The surface we are looking at is a stretch of beta strands, rich in aromatic side chains, with a more polar helix alongside. It belongs to a lipocalin-like domain-containing protein from Stigmatella, and the binder covering it is a nanobody. Every structure and outcome here is computed rather than measured, so real binding may differ.

Here is the target: MMSMRSTLLSSSLAWVCCAALLATGCGDDESETPSSPPPSELKGDWKYGTASFTNFFGDQGEYIGSGGGTAVYFDFNEDGTFKQQVYFNIRNGYCVTQSWTEMTGTATFDATTFTTYVTKGRYKASDTCNSSFNFDRSMTEQERKTNSSAHLWTIGKNEINPDDPKTYLKIRKSPSQAWDYFLRP

And here is the starting nanobody: EVQLVESGGGLVQPGGSLRLSCAASGFTFGFISMSWVRQAPGKGLEWVATIYQNSGTTDYVDSVKGRFTISRDNAKKSLYLQMNSLRAEDTAVYYCAATIFAGAPPLEGLLYRGQGTLVTVSS

The predicted pose of the binder on its target:
């Protein structure tokens, strides 16, 4: 009878909860990353670049261009999760190197910044001439942390071309950098 | 077309400084990690430094820590390497490179590199 209350005070259910948290929380990134709903104007899909996003979903992407290029994709979900994809197509003579980076996790938002916390990530690359360059692997924990980052953002017009009527999501890493301009798909 | 064009190499005395530049074109510069790699005469490629696409987090090979500084300017699509307190063993061709991995060692994720710029450190 008294040992159960002593267990409560020093080694009891409260300590078991602490031990459970200590034992299970150390290696698990998914359930512990910050999350909040995106602003309504930011919610949903955004893309930059001329690449077809069909190349991201199937691993069997069609050739997306002749001279190289990039595509960047963000999806901000109402539940506070996000997806980001980065695609490169690099032409070296007749050989084409393609790479896909896919990241998912949680995000937080304020009026000027969003921060991503990557909980799952994948790197993939292929080369049409040299299969020893090919790889497809999950990000390590350190890579997920390094890929987790803050972004400055705003919604607005093209500052470079005032005659452009479109509304963009503008993203940059610092105030001293130029904006990257994203559109709805 | 993707291009990486290095400049700023030359002959310098031990203890001296050089600043390397790399002009990039043909891709969205702000969403890729950038690295400097080097090749000393008669040796293989050695990773020197990486600046990651996120908040500009940097990483260096131990032999250059405290002497070299990697930086990037995404508006100018440029990568830099400030090299101070140069030593004879820093003599190499230095390459600007695009890399996809956000961890060390980044040579496994090397996507593309330029033609290089020669740095000679000689007394």

Numbering runs sequentially along each chain, not by an antibody scheme. At the start, the binder's CDR1 lies on the strands around target T70 and F88, CDR2 meets the helix at T146 and N147, and CDR3 covers Y123 and F135.

Our first mutant changes Q to Y at position 53, in CDR2, and F to L at position 101, in CDR3. The glutamine hydrogen-bonds to target N147; the phenylalanine rests against Y123, F135 and R137. Predicted binding is essentially unchanged, so we keep the start. The tyrosine only grazes target Q84 and V86, while leucine retains both aromatic partners. A new salt bridge from binder E108 to target R137 may offset the losses.

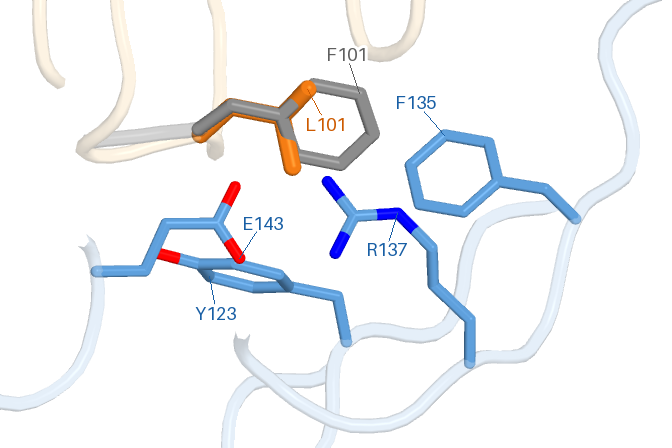
F to L at position 101, with the old side chain gray, the new one orange, and target Y123, F135, R137 and E143 blue. These views use one predicted model apiece and draw its polar contacts as dashes; the description keeps to bonds found in a majority of the models.

Now take F to W at position 101 with A to D at position 102. Next to the phenylalanine's aromatic patch, the alanine touches target E143 and T146, and its backbone bonds to Y123. This mutant is far inferior by the score. It has no reliable placement, though an acid beside E143 could be repelled, and tryptophan could be too bulky.

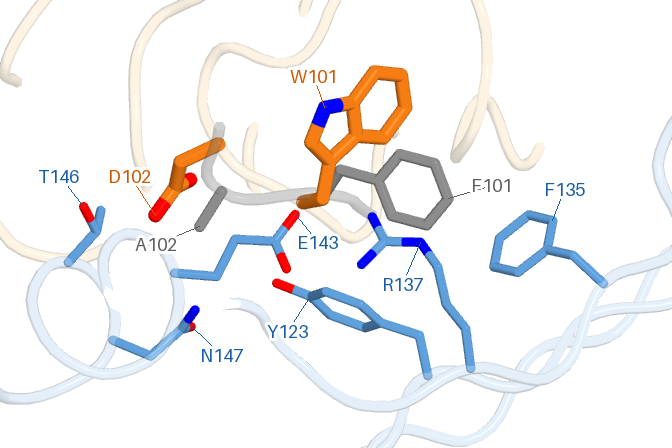
A to D at position 102 and F to W at position 101, near target Y123, F135, R137 and E143.

We next pair Y to R at position 52, where the CDR2 ring leans on target T146, with F to Y at position 101, against Y123, F135 and R137. Predicted binding is much weaker. With the pose uncertain, we cannot tell whether the new charge or the added hydroxyl is responsible.

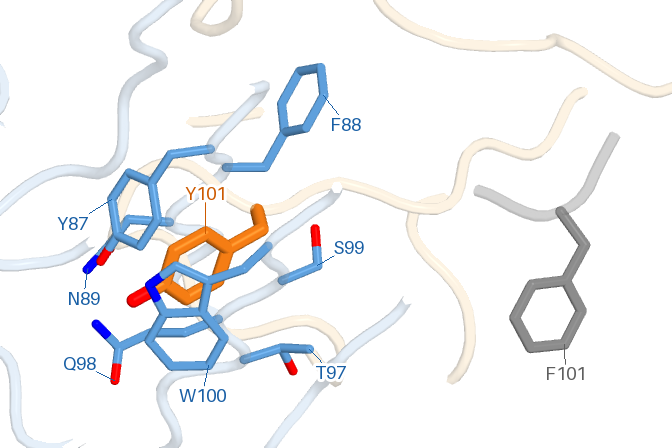
F to Y at position 101, overlaid on the earlier design's pose, with target F88, T97, S99 and their neighbors.

Suppose we change Q to G at position 53 and A to S at position 102, replacing the partner of target N147 and the residue against Y123, E143 and T146. The result is far superior by the score and becomes the best design so far. Neither new residue holds a steady contact, but the nanobody shifts. Binder N54 gains hydrogen bonds to target Q84 and the N147 backbone, and binder S55 to the T146 backbone. Glycine may give CDR2 room to settle, although its effect cannot be separated from the serine's.

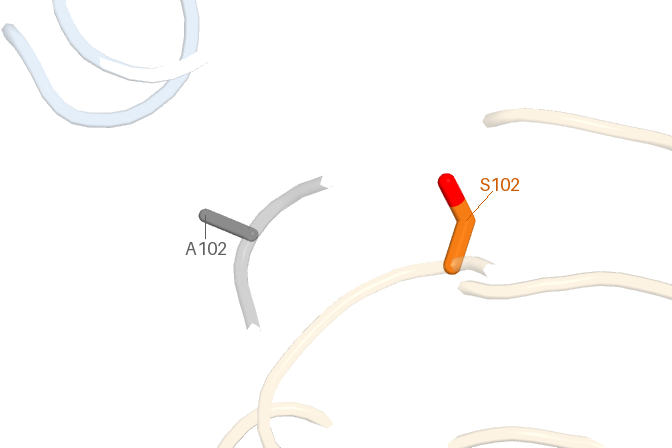
A to S at position 102, with the old binder superimposed on the new pose.

On that background come F to R at position 27, in CDR1, and L to D at position 111, in CDR3. Both old residues touch target F88, and the leucine also meets S99. Predicted binding turns far weaker. No dependable pose emerges, plausibly because two charges replace the hydrophobic cover over an aromatic ring.

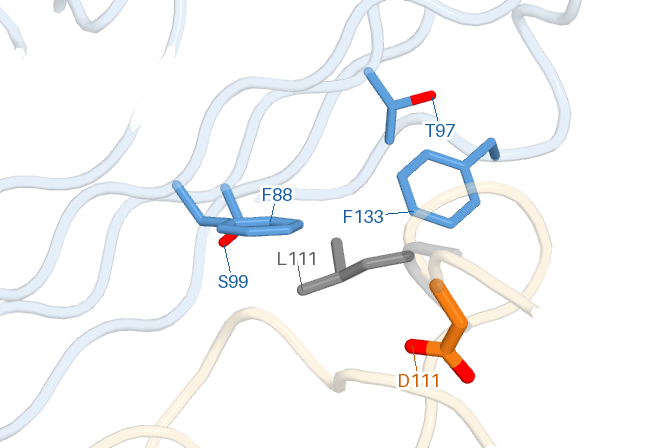
L to D at position 111, overlaid on the earlier pose, with target F88, T97, S99 and F133.

Consider T to P at position 28 with L to I at position 110. The CDR1 threonine lies against target Y48 and T70, with a backbone bond to T70; the CDR3 leucine has no lasting contact. By the score this mutant is superior, and both edits carry forward. Proline gives up that bond but extends its packing to target A71 and V72, and binder F31 now reaches target I171. Isoleucine merely brushes F133. A few contacts elsewhere disappear, but a stiffer, better-seated CDR1 may outweigh them.

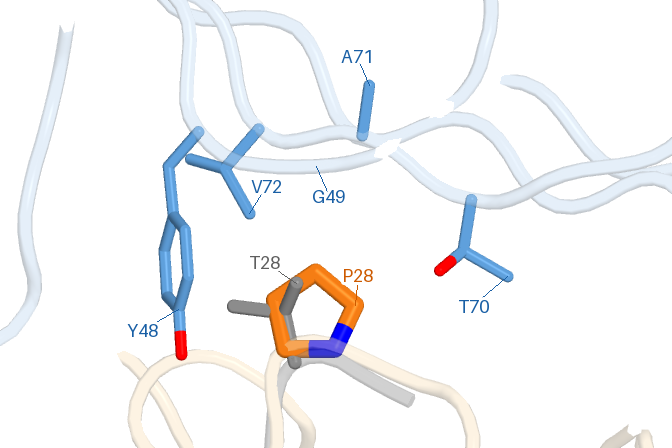
T to P at position 28, beside target Y48, G49, T70, A71 and V72.

The next edits are N to G at position 54 and I to S at position 110. The asparagine hydrogen-bonds to target Q84 and N147, and through its backbone to S149 and K173, while the isoleucine skims F133. Here predicted binding is much weaker. The binder cannot be placed with confidence, and losing the amide that ties CDR2 to both strand and helix seems the likelier cause.

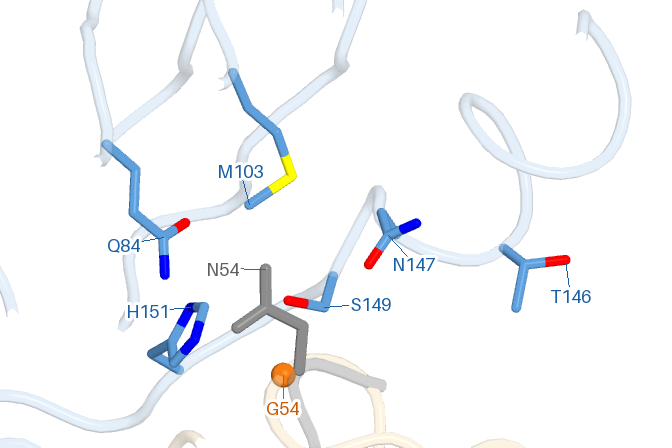
N to G at position 54, among target Q84, T146, N147, S149 and H151.

What about S to A at position 102 with L to I at position 111? By now the serine touches target E143 and hydrogen-bonds to N147 and, through its backbone, Y123 and T146. The leucine sits on F88 and F133. Predicted binding is stronger, making this the best design so far. The restored alanine keeps the Y123 bond and the helix packing, while isoleucine adds target T97. Its branching may fit the strand better, and the serine's extra bonds appear dispensable.

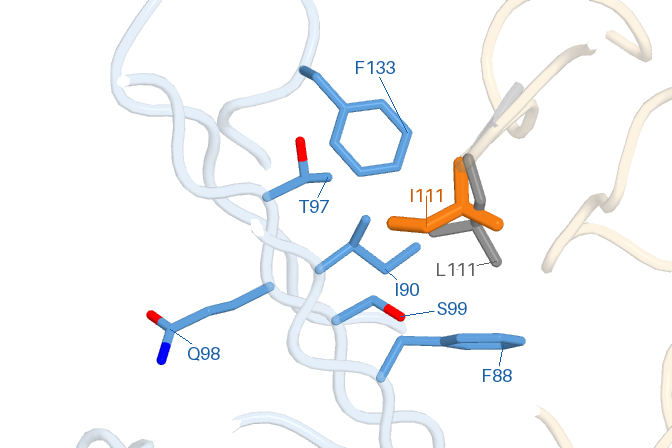
L to I at position 111, with target F88, I90, T97, S99 and F133.

From there we change F to M at position 31 and Y to R at position 112. The CDR1 phenylalanine nestles among target Y48, V72, F74, I171, D180 and F182; the CDR3 tyrosine touches I90. The score finds little difference, and neither edit is kept. Methionine holds all those partners except I171, and arginine still lies on I90, suggesting that long, flexible chains can stand in for these rings.

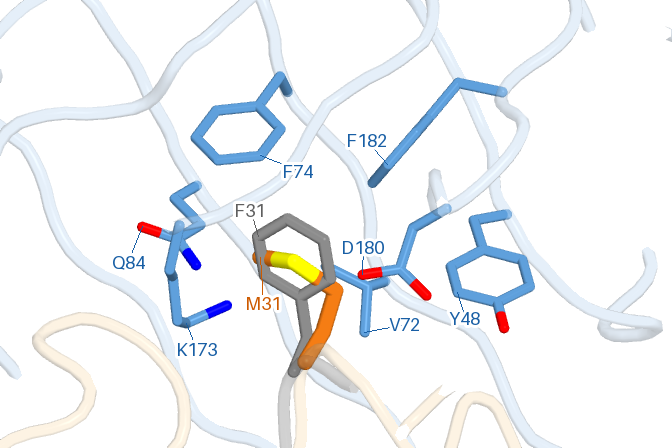
F to M at position 31, among target Y48, V72, F74, D180 and F182.

Another mutant carries P to L at position 28 and I to V at position 100. Proline covers target Y48 and T70 through V72, and the CDR3 isoleucine meets F88, S99 and F135. It proves inferior by the score. Leucine regains the backbone bond to T70 but loses A71 and V72, while valine trades F88 and S99 for Y123. Both edits probably loosen the fit against the strands.

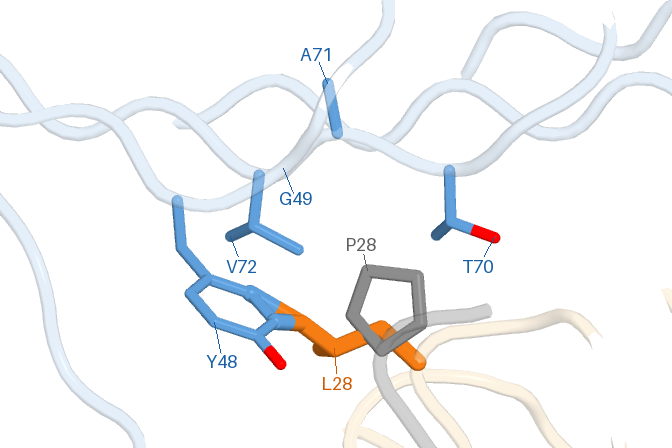
P to L at position 28, beside target Y48, T70, A71 and V72.

Then we have F to I at position 31, in the pocket lined by target Y48, F74 and F182, and S to T at position 55, whose serine bonds to the target's T146 backbone. Far weaker predicted binding follows. Isoleucine reaches only V72 and F182, and threonine rests on T146 and S149 without the hydrogen bond. An underfilled pocket and a lost polar link could each contribute.

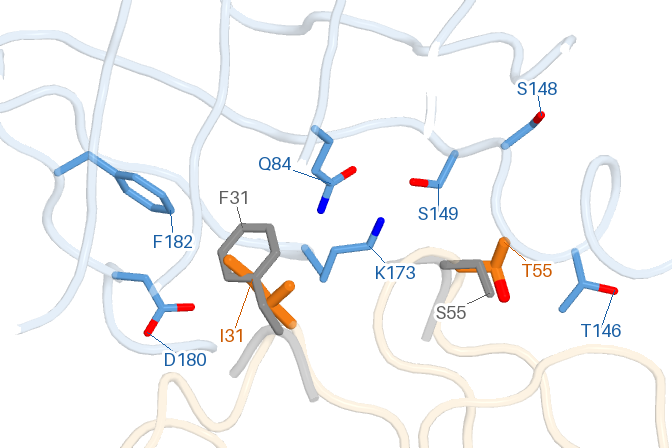
F to I at position 31 and S to T at position 55, with target T146, S149, D180 and F182.

Let us turn to G to A at position 26, in CDR1, and P to Q at position 106, in CDR3. The glycine just grazes target T70, and the proline has no regular partner. Predicted binding is weaker. Neither replacement steadily touches the target, yet packing elsewhere on target A71, S99 and F133 is lost. Direct contacts do not explain this; altered loop shapes might.

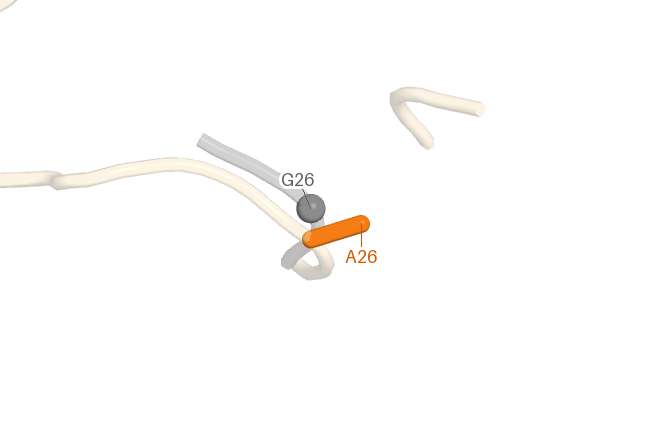
G to A at position 26 of the binder.

Within CDR3, we combine I to L at position 100 with G to E at position 109. The isoleucine contacts target F88, S99 and F135, and the glycine lightly touches F133. By the score, the pair is far inferior. Leucine exchanges F88 for Y123, glutamate still only skims F133, and binder I111 loses target T97 and F133. As with valine, leaving F88 may be costly, though replacing glycine could also distort the loop.

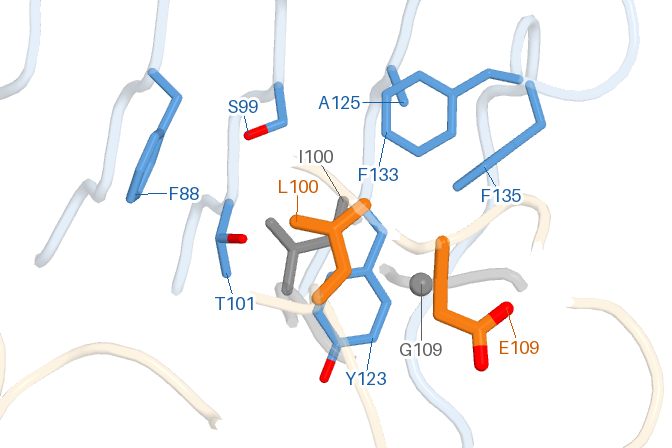
I to L at position 100 and G to E at position 109, near target F88, S99, Y123, F133 and F135.

Next come G to S at position 30, a CDR1 residue just within reach of target D180, and Y to R at position 52, against T146. Predicted binding is again much weaker. Serine gains a hydrogen bond to D180 and arginine still meets T146, but binder N74 loses its backbone bond to target Q177, and binder I111 leaves target T97. Those changes hardly explain so large a drop. Suspicion falls on the arginine, which has now appeared in two poor mutants.

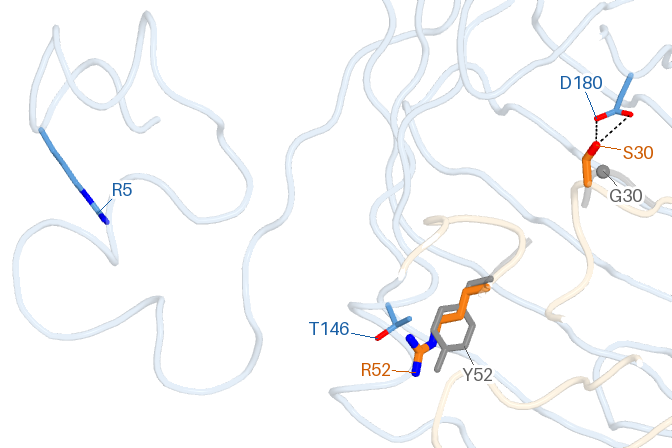
Y to R at position 52 and G to S at position 30, with target R5, T146 and D180.

Back in CDR3, we try G to D at position 103 and E to F at position 108. Both old contacts are slight: glycine with target E143, glutamate with F133 and F135. The mutant comes out far inferior by the score. Aspartate bonds to target T140 but sits against the negative E143, a likely repulsion. Phenylalanine gains no real packing, and binder I111 slips off target T97 and F133.

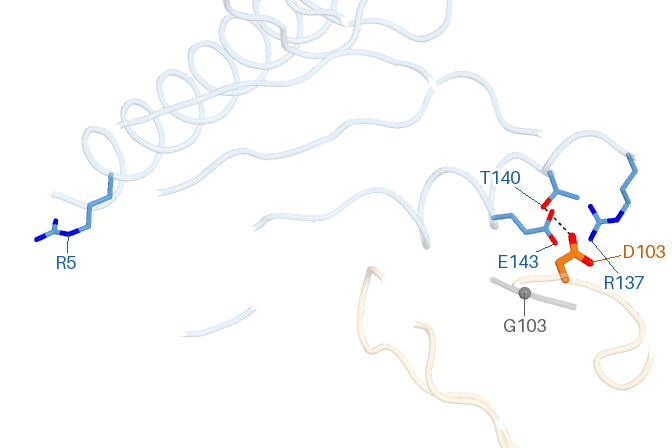
G to D at position 103, near target R5, R137, T140 and E143.

Now change F to G at position 31 and E to H at position 108, replacing the ring in the target's V72 and F182 pocket and the glutamate at the edge of F133 and F135. Predicted binding is far weaker. There is no trustworthy pose, most plausibly because glycine leaves that pocket empty.

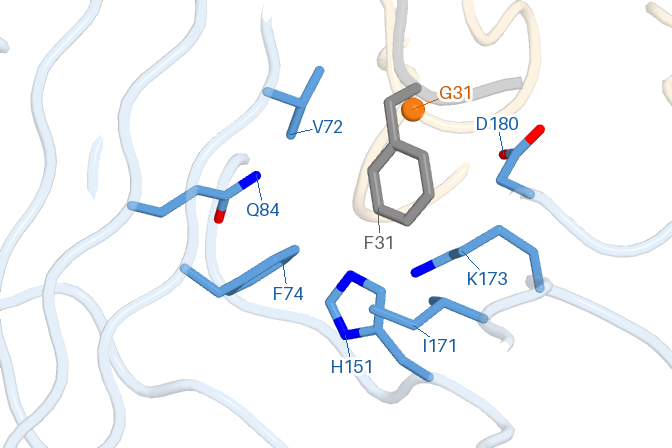
F to G at position 31, among target V72, F74, I171 and D180.

The best design overall is therefore the eighth mutant: EVQLVESGGGLVQPGGSLRLSCAASGFPFGFISMSWVRQAPGKGLEWVATIYGNSGTTDYVDSVKGRFTISRDNAKKSLYLQMNSLRAEDTAVYYCAATIFAGAPPLEGIIYRGQGTLVTVSS

It differs from the start by P28, G53, I110 and I111, is far superior by the score, and has a confidently predicted interface.

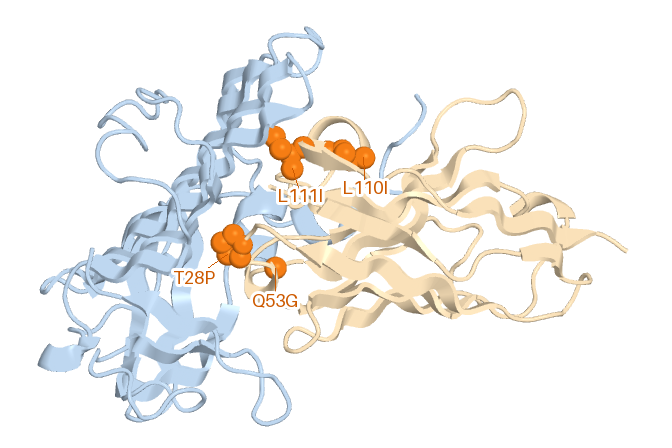
The whole final complex, with the target pale blue, the binder pale orange, and side chains that differ from the start as orange spheres.

So what does this target want? The edits came in pairs, so each preference is an inference. On the strands, the predictions favor closely fitted hydrophobic side chains: proline at binder position 28, phenylalanine or perhaps methionine at 31, and binder F27, I32, I100 and I111 around target F88. Binder F101 covers target Y123 and F135, where leucine also seems tolerated.

Near the helix, they favor tyrosine at binder position 52, small residues at 53 and 102, and hydrogen bonds from N54 and S55. They argue against charges over target F88, acids beside target E143, arginine at binder position 52 and a short side chain at 31. They also favor leaving the binder's glycines at 26, 30, 103 and 109 in place, even though these scarcely touch the target.